# Fitting a helical minibinder to an Acinetobacter cupin

The binder covers a largely hydrophobic stretch of β-strands on a cupin domain protein from Acinetobacter. Loops border this surface, offering exposed backbone groups and acidic side chains. The binder, 79 residues long, meets it mainly through its third and fourth helices.

Target sequence: MTTENFDGNTVFDKGITSEEFAVFFTGTSYRSDLSTDPVEISNITFSPSARTKWHYHHTAEILLITGGTGWHQEDGQPAQRIQAGDVINVKAGTKHWHGASKDNWLSHIAITVPGENTATDIFDDVSDEEYNQLA

Starting binder: MSRDERLDVLAEEAAKLVESMSDEELDELLEAIAEISQQARQLFKMRDFIKTLPPDKKRKFMKIIGIVIVYALKQALKR

Every structure and binding effect here is computed, and however plausible, none has been measured. Each step makes replacements in the binder and compares the variant with the parent sequence, the best design up to that point.

## The strand edges and helix 3

The first step is Gln39Ser/Phe61Trp. Gln39 hydrogen-bonds to the target's Ser35 and the backbone of its Asp37 and Val39, while Phe61 rests on target Leu64, Gly85 and Val87. The predicted effect on target engagement is an improvement, and the variant becomes the parent sequence. Ser39 keeps those hydrogen bonds and adds others through its own backbone, perhaps because a short side chain lets the helix approach. Trp61 extends to target Ile65 and Thr66 and hydrogen-bonds to the Gly85 backbone, which phenylalanine's ring cannot do. Either replacement could account for the gain.

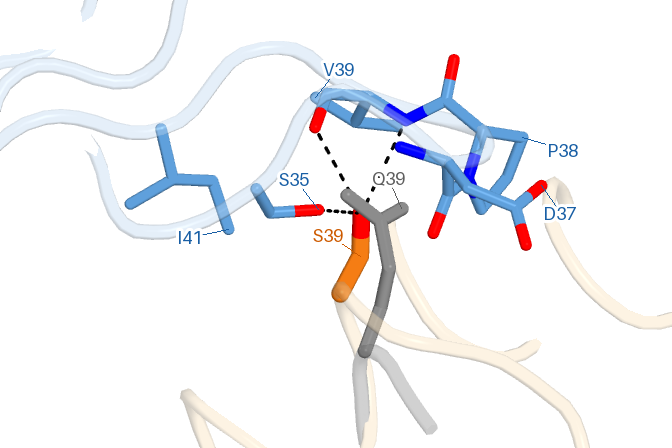
Gln39Ser beside target Ser35, Asp37, Pro38 and Val39, with the old side chain gray, the new one orange and target residues blue. Each close-up shows one of several predicted models, with close polar atoms joined by dashes; the description keeps to bonds found in a majority of the models.

Next comes Phe49Leu/Lys57Met. Phe49 lies against target Val11 and Thr66, and Lys57 forms a salt bridge with target Asp86. Judged against the parent sequence, the pair is predicted to bind far more weakly. No reliable bound structure emerges, though losing the charge opposite Asp86 is a plausible cause.

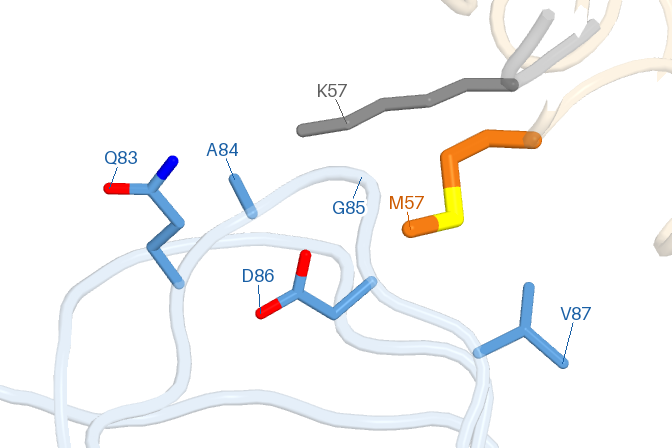
Lys57Met near target Ala84, Gly85 and Asp86.

Ser37Thr/Leu43Met/Lys57Asp/Gln75Leu alters that lysine along with Ser37, which grazes target Asp37 and Pro38, Leu43, on target Ile41, and Gln75, on target Pro38. This variant is expected to bind much more weakly. Its placement is also uncertain. An aspartate could repel target Asp86, but the other replacements may contribute.

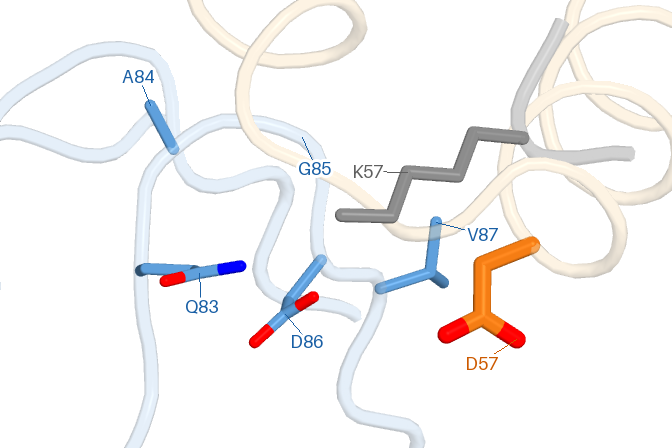
Lys57Asp, laid onto the earlier design's pose, near target Gly85 and Asp86.

## The hydrophobic face of the sheet

In Gln42Phe/Ala72Ile, the outgoing glutamine hydrogen-bonds to the backbone of target Leu34, and the alanine touches target Pro38. Predicted engagement improves, making this the new parent sequence. Phe42 trades the hydrogen bond for contact with target Phe12, Leu34, Ile41, Ile109 and Ile111, while Ile72 stays on Pro38. More buried hydrophobic surface at either position may explain the gain.

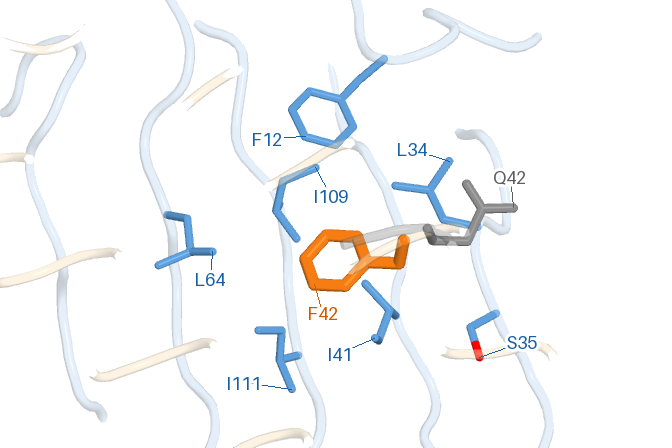
Gln42Phe among target Phe12, Leu34, Ile41, Ile109 and Ile111.

Phe42Leu/Ile72Glu changes the same two residues, one on that hydrophobic patch and one on target Pro38. Compared with the parent sequence, modelled binding is diminished. Leu42 falls short of target Ile109 and Ile111. Glu72 still meets Pro38, but its charge may sit poorly on a nonpolar ring near target Asp37.

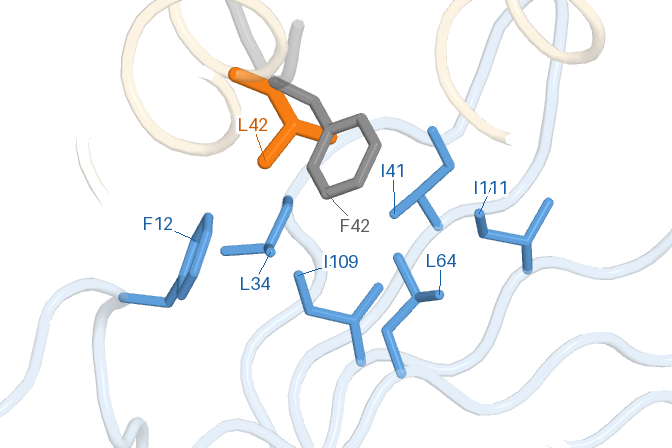
Phe42Leu facing target Phe12, Leu34, Ile41, Ile109 and Ile111.

With Ser37Glu/Phe49Met/Gln75Leu, the residues leaving are a peripheral serine, the ring on target Phe12 and Thr66, and the glutamine on target Pro38 and Pro114. The variant is predicted to show much weaker binding. Met49 retains only Thr66, Leu75 keeps both prolines, and Glu37 finds no lasting partner. These modest changes do not clearly explain so large a drop.

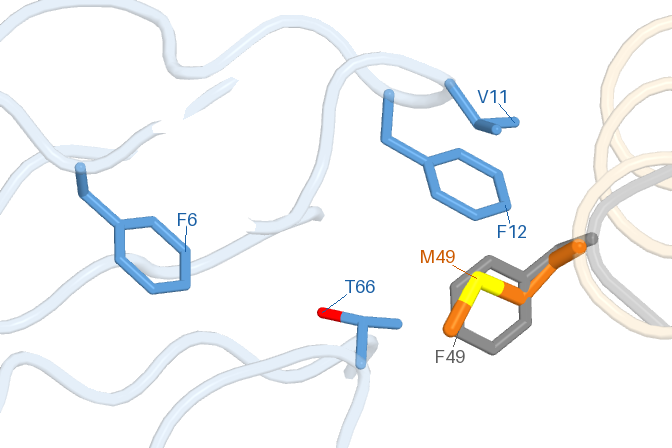
Phe49Met near target Val11, Phe12 and Thr66.

Leu7Pro/Ile64Glu/Tyr71Ser/Ile72Met reaches across the binder. Leu7 is away from the interface, Ile64 touches target Leu64 and Val87, Tyr71 covers target Val113 and Pro114, and Ile72 meets target Pro38. The computed effect is a steep loss of engagement. Glu64 hydrogen-bonds to target Asn89 but leaves Leu64, Ser71 loses Val113, and Met72 adds target Val39. A charge among hydrophobic residues may be costly, as may a proline in helix 1.

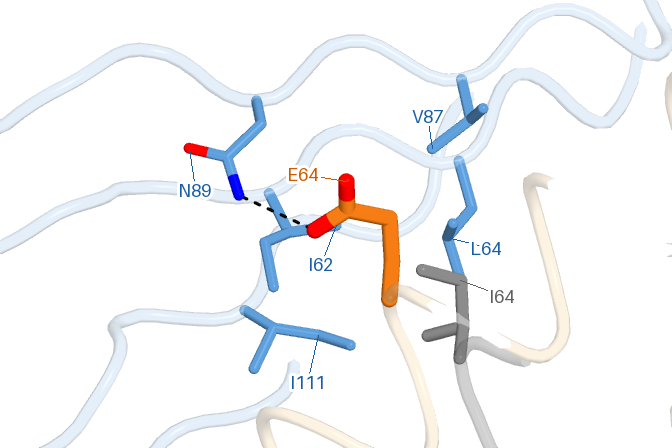
Ile64Glu near target Ile62, Leu64, Val87 and Asn89.

Lys45Trp/Tyr71Phe replaces a lysine lying on target Val11 and Phe12 and the tyrosine on target Val113 and Pro114. Against the parent sequence, predicted binding falls sharply. Phe71 preserves the tyrosine's contacts. Trp45 reaches target Phe12, Thr66 and Ile109, while the binder's Phe49 loses Phe12 and Thr66, suggesting that the large ring crowds out its neighbor.

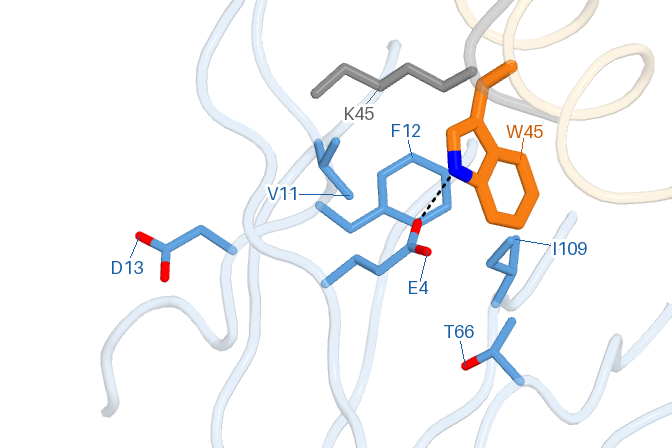
Lys45Trp near target Val11, Phe12, Thr66 and Ile109.

Phe42Tyr/Ile64Phe enlarges both the ring on the hydrophobic patch and the side chain on target Leu64 and Val87. The variant is expected to bind far less well. Tyr42 loses target Phe12, Ile109 and Ile111 and turns up beside Ser35, perhaps because its hydroxyl resists burial. Phe64 adds target Ile62, though its bulk could also disturb the fit.

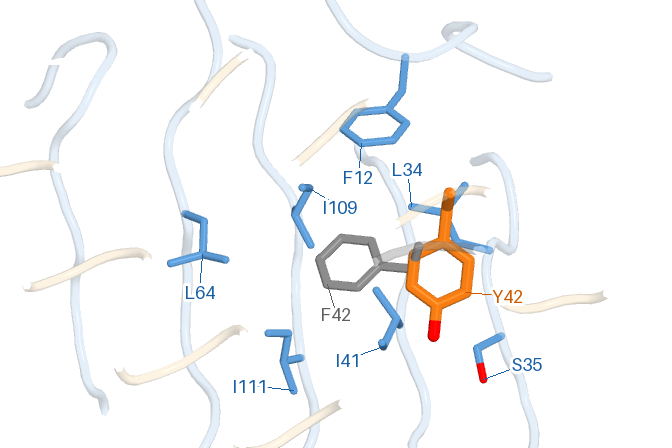
Phe42Tyr among target Phe12, Leu34, Ser35, Ile41 and Ile111.

## The turn beside the target's Ser35

Arg3Trp/Ser39Leu changes an arginine outside the interface and the serine hydrogen-bonded to target Ser35. Predicted engagement is reduced. Trp3 makes no lasting contact, and Leu39 only brushes target Ser35 and Ile41. The missing hydroxyl and added bulk at 39 are the likelier cause.

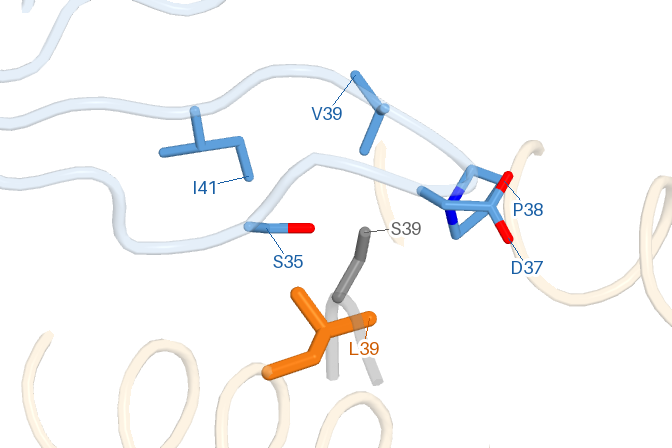
Ser39Leu beside target Ser35, Asp37 and Ile41.

Ser37Phe/Ser39Arg replaces that same serine and the one skimming target Asp37 and Pro38. Relative to the parent sequence, binding is computed to be much weaker. Phe37 finds no stable partner. Arg39 gains a salt bridge to target Asp37 but gives up Ser35, and the binder's Phe42 loses target Ile109 and Ile111. A long side chain here may push helix 3 out of place.

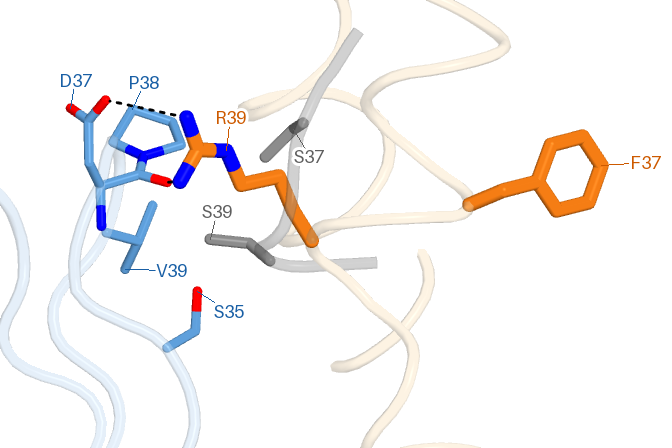
Ser39Arg and Ser37Phe near target Ser35, Asp37, Pro38 and Val39.

Ser39Glu/Trp61Phe removes the serine bonded to target Ser35 and the indole bonded to the backbone of target Gly85. The variant is expected to show weaker binding. Glu39 barely reaches the turn, and Phe61 keeps target Leu64, Gly85 and Val87 but loses Ile65, Thr66 and the hydrogen bond. Both losses probably matter, though this pair cannot separate them.

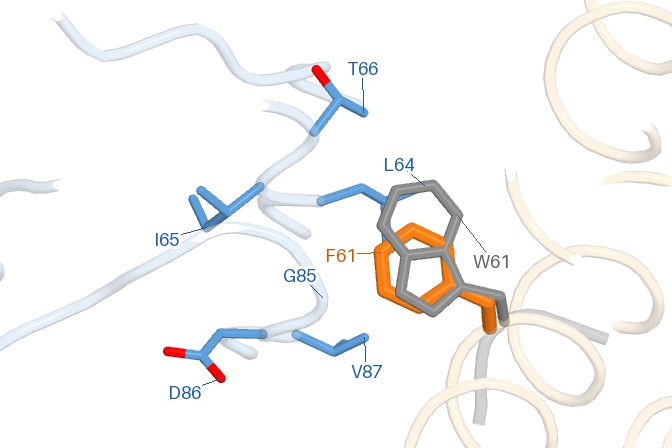
Trp61Phe over target Leu64, Ile65, Thr66, Gly85 and Val87.

## Helix 4 and the end of helix 3

Trp61Tyr/Val68Asn changes the tryptophan spanning target Leu64 to Thr66, Gly85 and Val87, plus the valine on target Ile111. Modelled engagement drops greatly. The complex is too uncertain to read, but tyrosine may not reproduce the indole's bond, and asparagine brings a polar group to a hydrophobic spot.

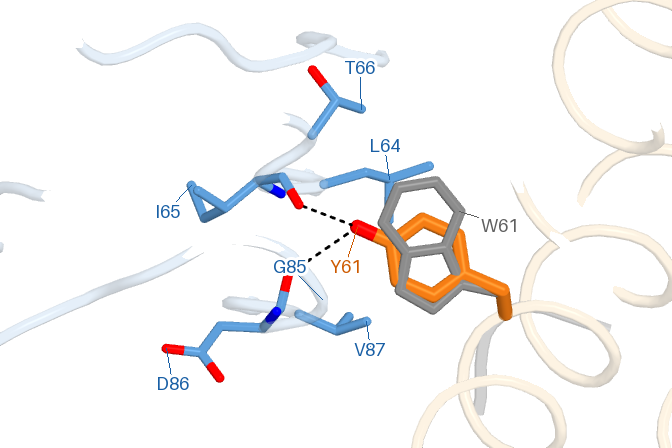
Trp61Tyr near target Leu64, Thr66, Gly85 and Val87.

In Phe49Met/Thr52Ile/Tyr71Asn/Ile72Ala, Thr52 starts without a steady partner. Phe49 touches target Phe12 and Thr66, Tyr71 target Val113 and Pro114, and Ile72 target Pro38. Judged against the parent sequence, predicted binding is greatly diminished. No dependable pose results, possibly because both helices shed packing surface at once.

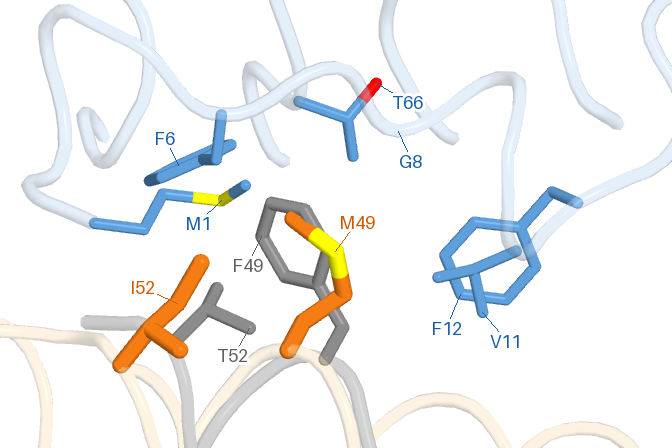
Phe49Met and Thr52Ile near target Phe6, Val11, Phe12 and Thr66.

Leu53Gln/Lys60Arg involves two light contacts, Leu53 with target Gly85 and Lys60 with target Val87. The variant is predicted to show far weaker binding. Yet Gln53 still grazes Gly85, and Arg60 gains packing and a backbone hydrogen bond at Val87. The contacts leave this result unexplained.

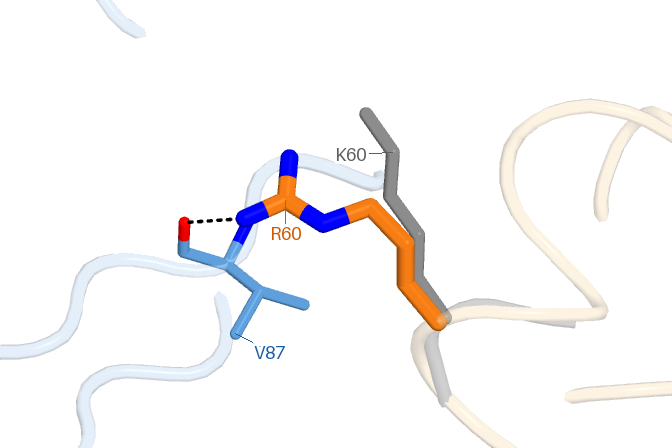
Lys60Arg beside target Val87.

Ile64Trp/Tyr71Asn replaces the isoleucine on target Leu64 and Val87 and the tyrosine on target Val113 and Pro114. The predicted effect is a large reduction in engagement. There is no trustworthy structure to inspect, but tryptophan may be too bulky at 64, and asparagine lacks a ring to lay on the proline.

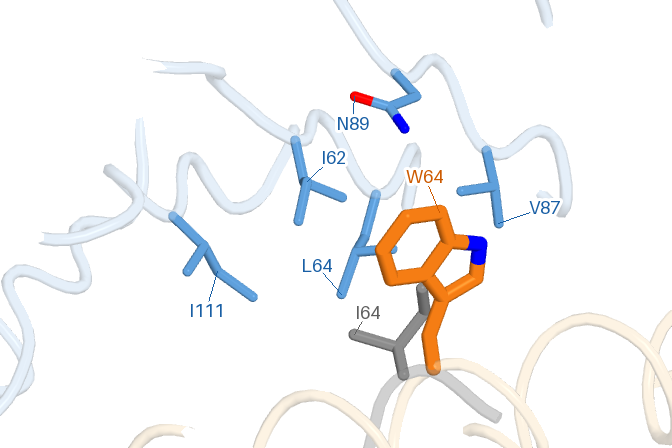
Ile64Trp near target Ile62, Leu64, Val87 and Ile111.

## Across both helices

Phe42Gln/Phe49Leu/Gln75Glu removes the ring on the hydrophobic patch, the ring on target Phe12 and Thr66, and the amide on target Pro38 and Pro114. Compared with the parent sequence, computed binding improves, and the variant takes its place. Gln42 regains the backbone bond to target Leu34, Leu49 only skims Thr66, and Glu75 keeps both prolines. The binder's Gln38 also forms new hydrogen bonds to target Thr36, so helix 3 may settle more closely against the turn. Leu49 is evidently tolerated here, which points toward Lys57Met as the trouble in the second step.

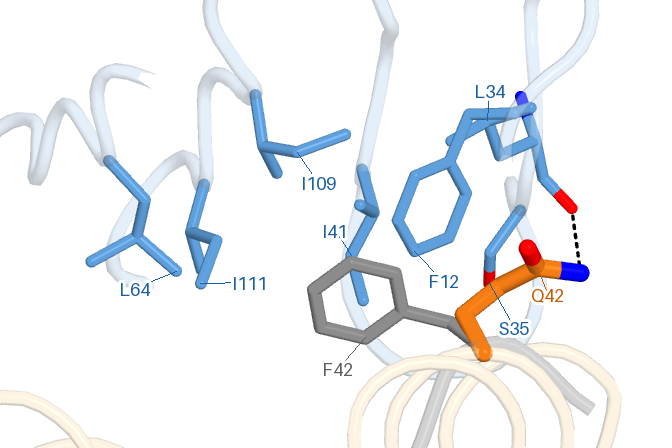
Phe42Gln near target Phe12, Leu34, Ser35 and Ile41.

In Val9Ile/Gln38Pro/Ile64Thr/Lys74Ala, Val9 and Lys74 have no steady target contact. Gln38 hydrogen-bonds to target Thr36 and Asp37, and Ile64 touches target Ile62, Leu64 and Val87. The variant is expected to show stronger binding, and these replacements are kept. The binder's Pro38 gives up the hydrogen bonds and simply rests on Asp37, while Thr64 retains Ile62 and Leu64. Leu49 now reaches target Phe12, and Ile72 adds target Val39. Proline may steady the start of helix 3, but no single replacement can be credited.

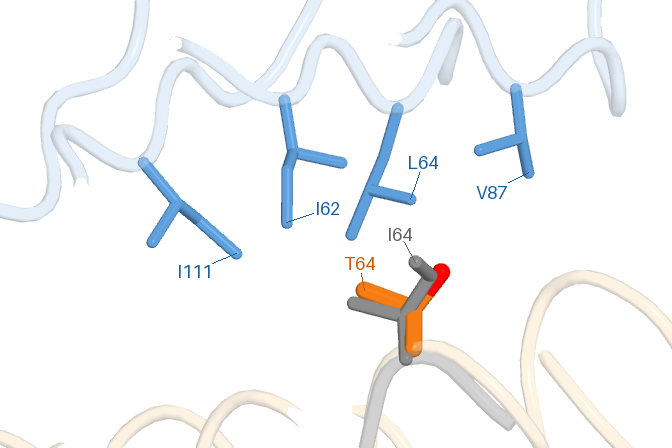
Ile64Thr near target Ile62, Leu64, Val87 and Ile111.

## What the surface asks for

That last variant is the best overall, with a confidently modelled interface and far better predicted binding than the start. It carries Val9Ile/Gln38Pro/Gln39Ser/Phe49Leu/Phe61Trp/Ile64Thr/Ala72Ile/Lys74Ala/Gln75Glu, with position 42 back at glutamine.

Final binder: MSRDERLDILAEEAAKLVESMSDEELDELLEAIAEISPSARQLFKMRDLIKTLPPDKKRKWMKTIGIVIVYILAEALKR

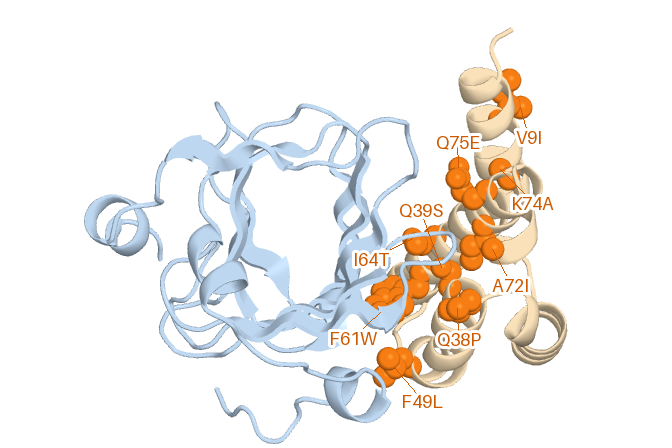
The final complex, with the target pale blue, the binder pale orange and side chains that differ from the start as orange spheres.

Because replacements always came in groups, the preferences at single positions are inferences. On helix 3, the predictions favor a small hydrogen-bonding serine at 39, facing target Ser35 and Asp37. Position 42 can use glutamine to bind the target's Leu34 backbone or phenylalanine to cover the hydrophobic patch, with glutamine in the best design. Lys45, Met46 and Leu49 together cover target Phe12.

On helix 4, they favor a positive charge at 57 opposite target Asp86, tryptophan at 61 for packing and the bond to target Gly85, and a compact, uncharged, β-branched residue at 64. Val68, Tyr71 and Ile72 supply nonpolar surface for the target's Ile111, Val113 and two prolines, while Arg79 pairs with target Asp37.

The predictions argue against larger side chains at 39, tryptophan at 45, leucine or tyrosine at 42, removing the charge at 57, bulk or charge at 64, and small polar residues at 68 or 71.